# Engineering an antibody Fv against an ABM domain-containing protein

The target is an ABM domain-containing protein from Hyphomicrobiales.

Target sequence: MFIAMNRFKVVKGEEAAFETVWSSRKTRLDEMNGFIAFRLLKGPEKEDHTLYSSHTTWASKEDFTAWTKSDQFRESHRNAGQPRATPMYLGHPEFEGFETVLSEANPHLPRQAAE

Starting Fv, numbered sequentially along each chain: VH: QVQLVQSGAEVKKPGSSVKVSCKASGYEFKYSYIHWVRQAPGQGLEWIGYIDVLYDSTEYNQKFKDKATITADESTNTAYMELSSLRSEDTAVYYCARFGYDSSYWGQGTLVTVSS VL: DIQMTQSPSTLSASVGDRVTITCSASSSVVIIHWYQQKPGKAPKLLIYTTSKLQSGVPARFSGSGSGTEFTLTISSLQPDDFATYYCHQDYIYPWTFGQGTKVEVK

Predicted starting complex, target first:
Amino acid sequence: MFIAMNRFKVVKGEEAAFETVWSSRKTRLDEMNGFIAFRLLKGPEKEDHTLYSSHTTWASKEDFTAWTKSDQFRESHRNAGQPRATPMYLGHPEFEGFETVLSEANPHLPRQAAE
Amino acid sequence: QVQLVQSGAEVKKPGSSVKVSCKASGYEFKYSYIHWVRQAPGQGLEWIGYIDVLYDSTEYNQKFKDKATITADESTNTAYMELSSLRSEDTAVYYCARFGYDSSYWGQGTLVTVSS
Amino acid sequence: DIQMTQSPSTLSASVGDRVTITCSASSSVVIIHWYQQKPGKAPKLLIYTTSKLQSGVPARFSGSGSGTEFTLTISSLQPDDFATYYCHQDYIYPWTFGQGTKVEVK
Repeated sequence: MFIAMNRFKVVKGEEAAFETVWSSRKTRLDEMNGFIAFRLLKGPEKEDHTLYSSHTTWASKEDFTAWTKSDQFRESHRNAGQPRATPMYLGHPEFEGFETVLSEANPHLPRQAAE
Repeated sequence: QVQLVQSGAEVKKPGSSVKVSCKASGYEFKYSYIHWVRQAPGQGLEWIGYIDVLYDSTEYNQKFKDKATITADESTNTAYMELSSLRSEDTAVYYCARFGYDSSYWGQGTLVTVSS
Repeated sequence: DIQMTQSPSTLSASVGDRVTITCSASSSVVIIHWYQQKPGKAPKLLIYTTSKLQSGVPARFSGSGSGTEFTLTISSLQPDDFATYYCHQDYIYPWTFGQGTKVEVK
């Protein structure tokens, strides 16, 4: 299992606008082989930003790599690199990829545990 | 260790073009941004633009939009900048650079000399 | 475009002096970065996000400021600190540098 994260330093005061962009985005991830789940994570508040991360889970690194070269990827990210009149985050997003080397689950937890 | 290694110095005539290369190693090139910055002799730093390698998309300083063309080749981990219609004012050291949150990595610079 | 204006453009100083360099932005930025450059070499990041020291940078360097006014301070100048210093903003395109401040031997 491969986990891909892309970290954003969201300018304080832009958090709601940033989250709205992601919630309204059509990613087409559900069309991709090996795609498991997407999450947008809100992290700690810092002096000059609030940390966010996109978080995707894939069956394999190869499945993630195939997505990055797909038409679905290209189409859903067509405008992502274009300049904004009011930027929401500082600098560039930072990518981190993780291959799972150990996985444990609670065998007593119900599959659809309530939130 | 992150390294950016640029092509060697160039001497060009006015009206010609030059293509500077920047070969990256020590990190995942396809998930990165490669910037170009120039420094004319005895002058400060000027940001030219960048390429987002993953999206294959560019952003340019308006001053250089008709002068510079930035590209990348993911298969060779190499970014390029082509300067067209060279003039004597284009004589400078050209750097490629990678800017992170708490880090920056710069190529060694490429001197482009345009002699009239 | 955001202009970054440094003051002074050139500064003559002796080892042990306290050095202060200012950077003014033509409109509000969130943070800035400071770079050091020696002749014939690429710039080196000293301070990121206004006040945080890059790994391996001596504690005599400090940064402060907000909005449009920022400072770089060297508390006790050392021989290795004679160089040109640049402020940099990466908030609004085009990204811009200050014109530089050359710190030279008195």

All structures and binding outcomes here are computational predictions, and none has been measured.

## Trial 1: VH Y33H/L54I/S57N

With VH Y33H/L54I/S57N, predicted binding is far weaker than for the starting design, which remains the template. In the template, VH Y33 rests against target H92 and P93, VH L54 lies against target T68 and F73, and VH S57 has no consistent partner. The variant cannot be placed reliably on the target. A smaller ring and a differently branched side chain may disturb both packing sites, but no single swap can be blamed.

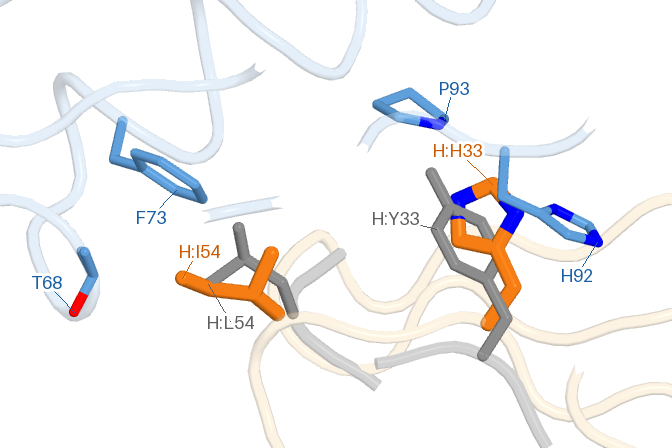
VH L54I and Y33H near target T68, F73, H92 and P93, with old side chains in gray, new ones in orange and target residues in blue. Here and below, any dashes link polar atoms that lie close in one sampled model; the text goes by what most predictions agree on, which may be fewer bonds.

## Trial 2: VH Y31R

VH Y31R lowers predicted affinity and is dropped. The tyrosine, in CDR-H1, sits against target F64 and F95, whereas the arginine variant has no dependable binding pose. A flexible, charged side chain is probably a poor substitute for a flat ring beside these phenylalanines.

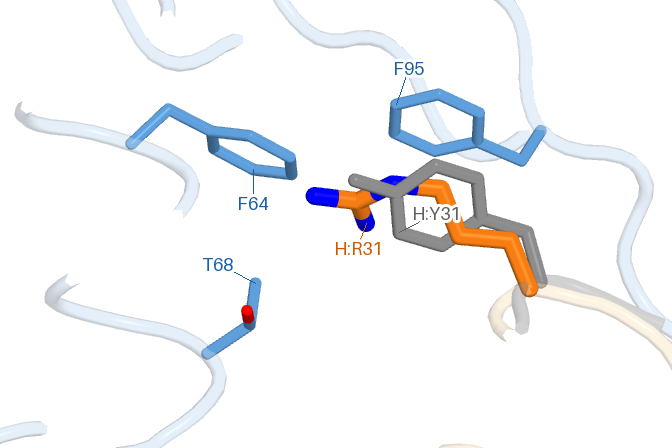
VH Y31R, laid onto the earlier design's pose, with target F64, T68 and F95.

## Trial 3: VH E28D/G100K/Y101W

The VH E28D/G100K/Y101W variant is predicted to bind far better and becomes the template. In CDR-H3, VH Y101 touches target K9 and H49, and its backbone hydrogen-bonds to target E94. The tryptophan keeps that bond and the K9 contact, gives up H49, spreads across target R7, F8, L51 and E94, and hydrogen-bonds to the backbone of target H92. VH K100 lies against target E94, which the glycine only grazed, while VH E28D removes a marginal contact with target K61.

Elsewhere, VL D90 gains a backbone hydrogen bond to target G91 and VL Y91 reaches target V11, although the salt bridge from VL K52 to target E47 is lost. The broad indole, with its hydrogen-bond donor, is a plausible source of the gain, but its effect is not isolated.

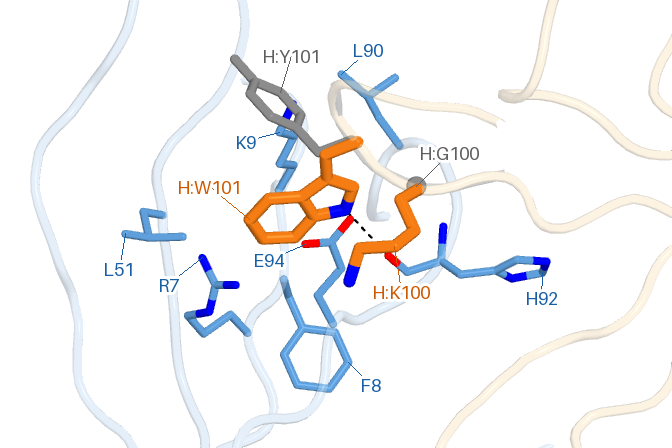
VH Y101W and G100K with target R7, F8, K9, L51, H92 and E94.

## Trial 4: VH Y33G and VL Y91L/I92R

Predicted affinity is lower with VH Y33G and VL Y91L/I92R, so the template stands. Glycine at VH 33 leaves nothing to cover target H92 and P93. In CDR-L3, VL Y91 touches target V11, P87 and L90 and hydrogen-bonds to the P87 backbone; leucine retains only the packing against P87. VL R92 meets that proline much as the isoleucine does. A new hydrogen bond from VH Y55 to target N6 apparently cannot make up for removing both rings.

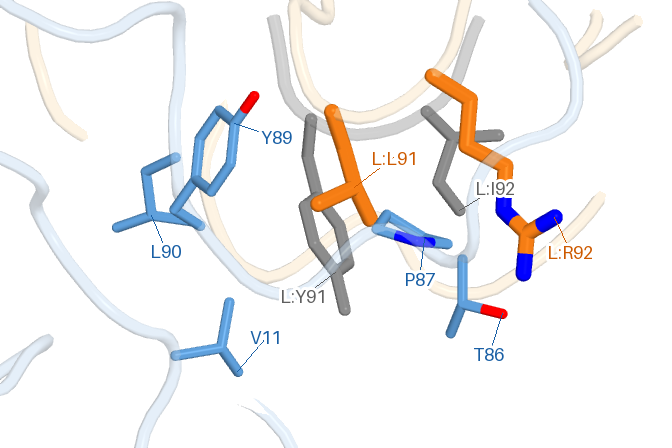
VL Y91L and I92R with target V11, P87 and L90.

## Trial 5: VL D90E

VL D90E strengthens predicted binding and is carried into the template. Both aspartate and glutamate at this CDR-L3 position make a backbone-to-backbone hydrogen bond with target G91, and only aspartate also packs against it. The contacts do not explain the improvement.

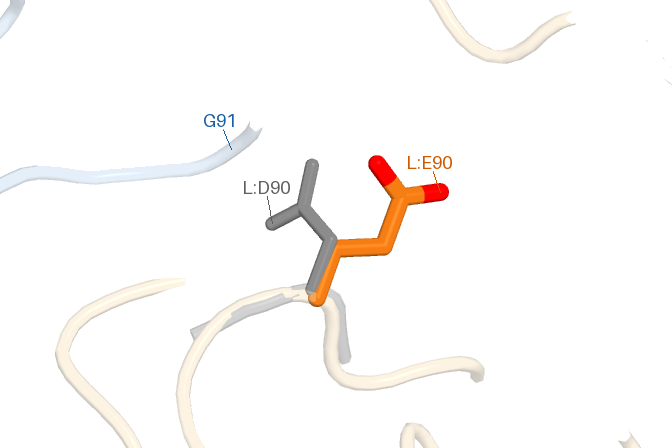
VL D90E beside target G91.

## Trial 6: VH Y55R

VH Y55R is predicted to bind far worse and is set aside. The CDR-H2 tyrosine lies against the helical target residues F73 and H77 and hydrogen-bonds to H77. Arginine touches both but loses the bond. The disturbance extends to the light chain: VL E90 loses its bond to target G91, and VL Y91 loses both its contact with target V11 and its bond to the target P87 backbone. Accommodating a long, charged side chain here may loosen the fit across the interface.

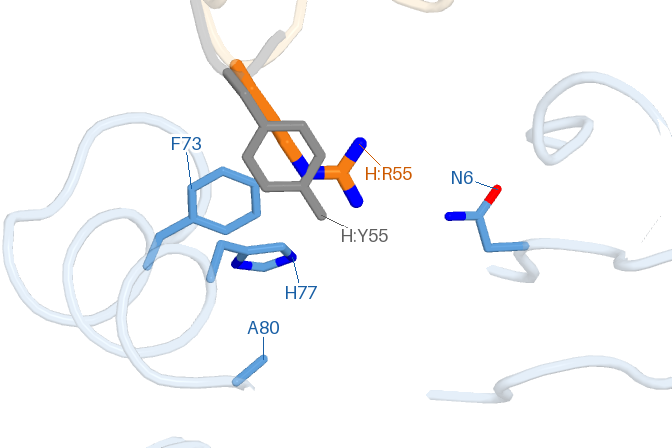
VH Y55R with target F73 and H77.

## Trial 7: VH Y50D/F99L and VL W95T

Combining VH Y50D/F99L with VL W95T makes predicted binding much weaker, and the template is unchanged. All three original rings sit around target H92: VH Y50 presses against it, VH F99 brushes it, and VL W95 covers it along with target G91. No reliable complex emerges for the variant. Replacing the rings with smaller groups, one of them charged, probably dismantles the histidine's surroundings.

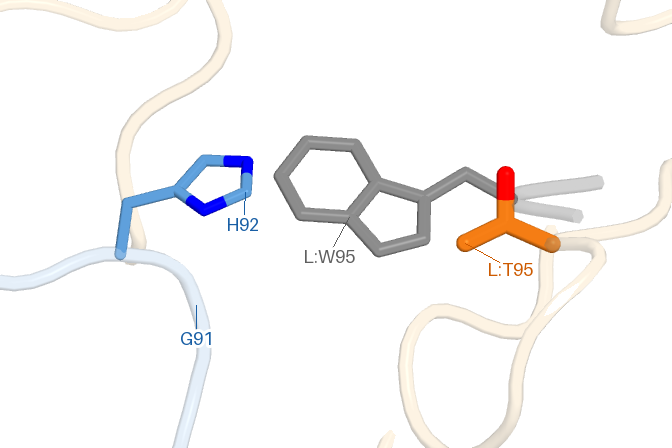
VL W95T with target G91 and H92.

## Trial 8: VH Y31H/Y50V and VL I31F

For VH Y31H/Y50V with VL I31F, predicted affinity is far lower, and none of the swaps is kept. They affect separate sites: VH Y31 against target F64 and F95, VH Y50 against target H92, and VL I31 against target D48 and L90. The variant's pose is too uncertain to assign contacts. Lost aromatic surface in VH or crowding in VL could each contribute.

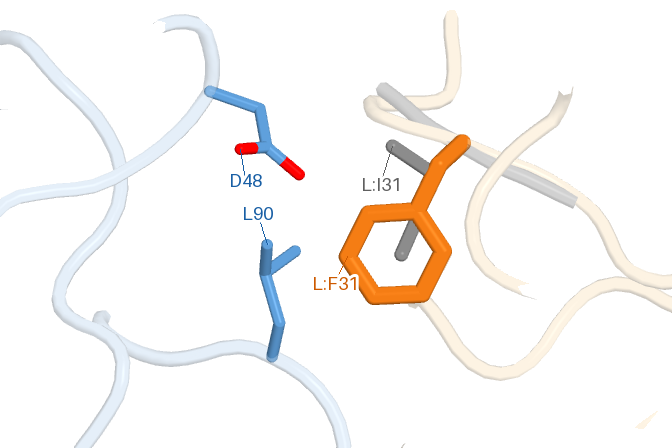
VL I31F, superimposed on the earlier design's pose, with target D48 and L90.

## Trial 9: VL V30M

VL V30M weakens predicted binding and is not retained. Valine at this CDR-L1 position touches target L90, and methionine reaches target V11 as well. The contacts therefore do not account for the result, though ordering a flexible methionine may cost more than the added packing returns.

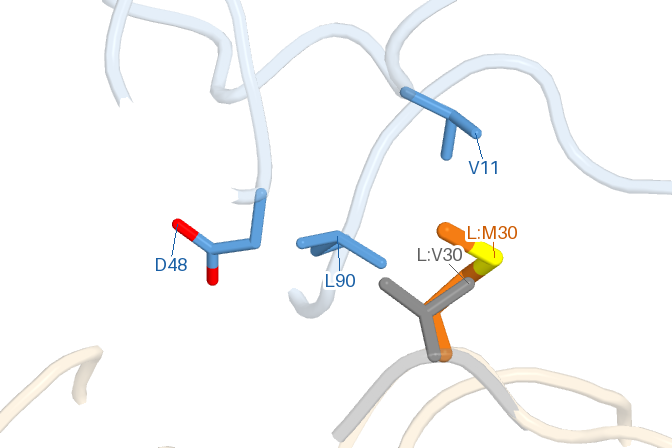
VL V30M with target V11, D48 and L90.

## Trial 10: VH Y50F and VL Y91F/W95Y

The variant carrying VH Y50F and VL Y91F/W95Y is predicted to bind worse, leaving the template in place. VH F50 still meets target H92. VL F91 keeps the packing on target V11, P87 and L90 but has no hydroxyl to bond with the P87 backbone. VL Y95 only skims target G91 and H92, which tryptophan covers.

VH Y33 also loses target P93, while VH E74 gains a salt bridge to target K69 and VL I92 gains contact with target P87. Every swap preserves a ring, which suggests that ring size or hydrogen bonding matters in addition to aromatic character.

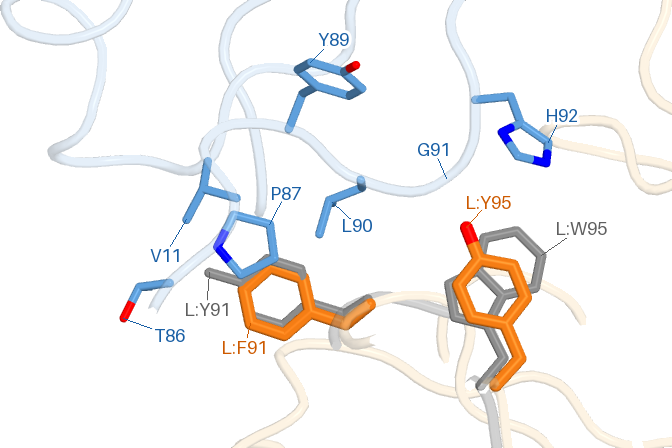
VL Y91F and W95Y with target V11, P87, L90, G91 and H92.

## Trial 11: VH Y33I/Y55D/F99E

Predicted affinity falls sharply with VH Y33I/Y55D/F99E, and the variant is discarded. VH I33 keeps target H92 but loses P93, and VH D55 keeps target F73 but loses H77. Where phenylalanine made only glancing contact, VH E99 packs against target H92 and hydrogen-bonds to its side chain and backbone. VH Y50 also gains a bond to that histidine.

However, the Fv shifts on the target, VH H35 loses its packing and hydrogen bond with target H92, and VH K30 loses its bond to target T68. The new polar contacts seem to displace existing ones, and partly burying a carboxylate may add a cost.

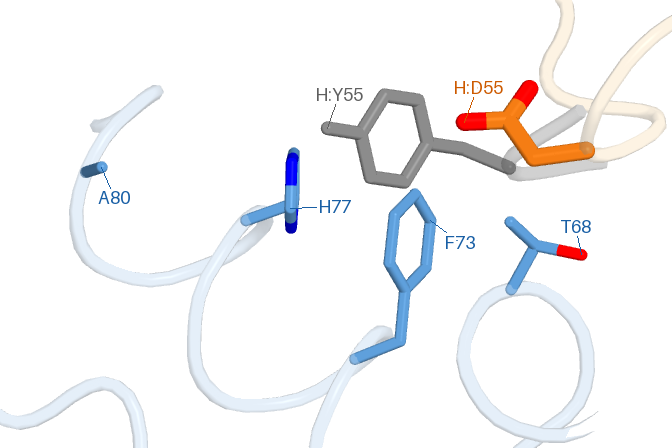
VH Y55D with target T68, F73 and H77.

## Trial 12: VH Y31L

With VH Y31L alone, predicted binding is far weaker, so tyrosine stays. Leucine touches target F95 but no longer reaches F64. The pose moves, breaking the bond from VH K30 to target T68 and the contacts of VL I31 with target L90 and VL Y91 with target V11. Together with the arginine result, this suggests that a ring spanning both phenylalanines helps position the whole Fv, and that being hydrophobic is not enough.

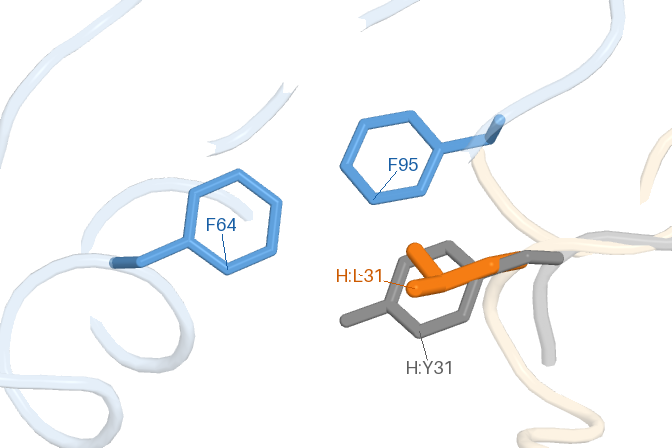
VH Y31L with target F64 and F95.

## Trial 13: VH K30E/I34L/Y55T

VH K30E/I34L/Y55T raises predicted affinity, and this variant becomes the template. VH K30 hydrogen-bonds to target T68; the glutamate instead forms a salt bridge with target K69. Framework residue VH E74 also pairs with that lysine, and VL I92 gains contact with target P87. Neither side chain at VH 34 makes lasting contact with the target. VH T55 keeps target F73 but gives up H77.

Replacing a positive charge with a negative one beside target K69 is a likely, though unisolated, benefit. The design also does without the bond to target H77, so its loss alone probably does not explain the VH Y55R result.

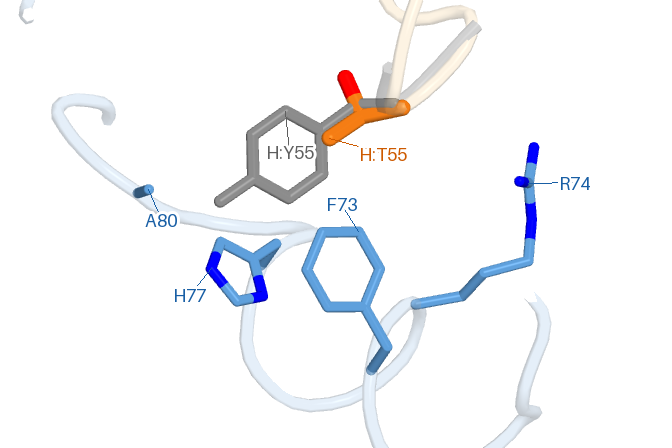
VH Y55T with target F73, R74 and H77.

## Trial 14: VH Y31R/D56R and VL I92V

With VH Y31R/D56R and VL I92V, the Fv is predicted to bind much worse, and the template is retained. In the template, VH Y31 spans target F64 and F95, VL I92 touches target P87, and VH D56 has no stable partner. The variant has no trustworthy pose. Since VH Y31R is unfavorable by itself in trial 2, it is the leading suspect, although the other swaps may add to the loss.

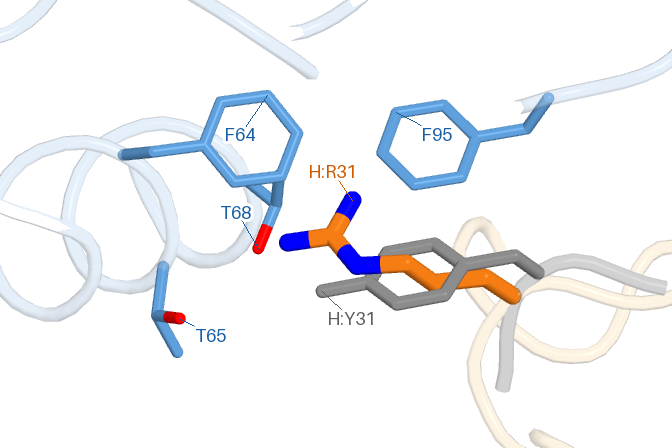
VH Y31R, overlaid on the earlier design's pose, with target F64, T68 and F95.

## Trial 15: VH Y31I/Y33N/L54I

Predicted binding is weaker for VH Y31I/Y33N/L54I, which is not carried forward. VH I31, like leucine before it, touches target F95 and misses F64. VH N33 keeps target H92 but loses P93. VH I54 preserves the leucine's contacts with target T68 and F73, so the reduced reach at the former tyrosine positions is the likelier cause.

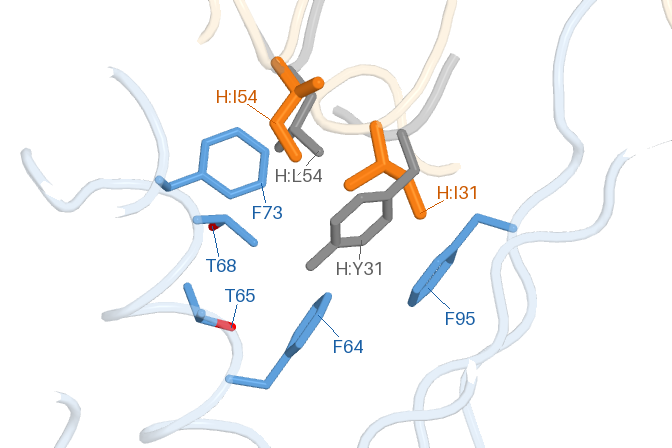
VH L54I and Y31I with target F64, T68, F73 and F95.

## Trial 16: VH Y31F/T55I and VL I31V

VH Y31F/T55I with VL I31V leaves predicted affinity about the same, and the template is kept. VH F31 spans target F64 and F95 as tyrosine does, suggesting that the ring matters more than the hydroxyl. VH I55 adds contact with target H77 to that with F73, while VL V31 keeps target D48 but loses L90. The swaps may each be neutral, or their effects may cancel.

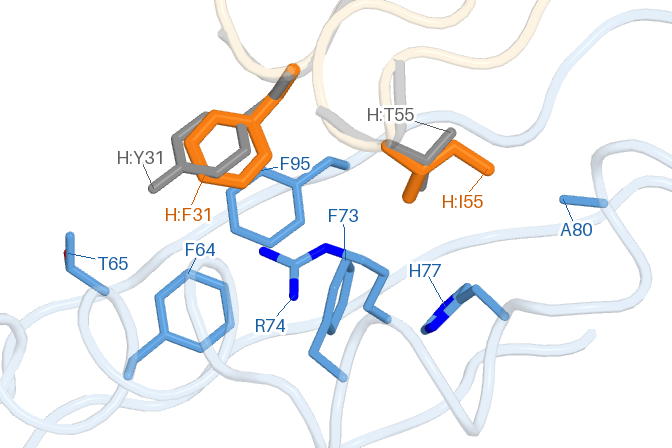
VH Y31F and T55I with target F64, F73, H77 and F95.

## The final design

The best design is the template from trial 13, carrying VH E28D/K30E/I34L/Y55T/G100K/Y101W and VL D90E. Its interface is modelled with confidence, and it is predicted to bind far better than the starting Fv.

Final sequence: VH: QVQLVQSGAEVKKPGSSVKVSCKASGYDFEYSYLHWVRQAPGQGLEWIGYIDVLTDSTEYNQKFKDKATITADESTNTAYMELSSLRSEDTAVYYCARFKWDSSYWGQGTLVTVSS VL: DIQMTQSPSTLSASVGDRVTITCSASSSVVIIHWYQQKPGKAPKLLIYTTSKLQSGVPARFSGSGSGTEFTLTISSLQPDDFATYYCHQEYIYPWTFGQGTKVEVK

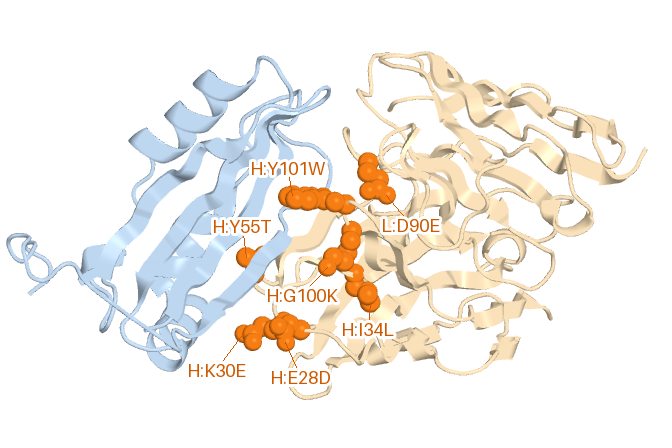
The whole final complex, with the target in pale blue, the Fv in pale orange and side chains that differ from the start as orange spheres.

## What this target wants from a binder

The predictions favor broad aromatic side chains over the target's strands and the loop around its H92. The clearest requirement is at VH 31, where tyrosine, and apparently phenylalanine, spans target F64 and F95; leucine and arginine each weaken predicted binding. Evidence from combined swaps supports tryptophan at VH 101 across target R7, F8, K9 and L51, with VH K100 beside target E94. It also supports keeping VH Y33, VH Y50 and VL W95 around target H92, which hydrogen-bonds to VH H35, and keeping VL Y91 for its packing and its bond to the target P87 backbone.

Along the target's helical face, the predictions favor acidic partners for target K69 at VH 30 and 74, with VH L54 and an uncharged residue at VH 55 against target F73. In the light chain, they favor glutamate at VL 90, for reasons the contacts leave open, and compact aliphatic residues at VL 30 and 31 near target L90.

The changes to avoid, on these predictions, are shrinking the rings that cover several target residues, placing arginine at VH 31 or 55, and lengthening VL 30 to methionine. Acidic replacements for the rings around target H92 also appear only in variants predicted to bind far worse, even when they add hydrogen bonds.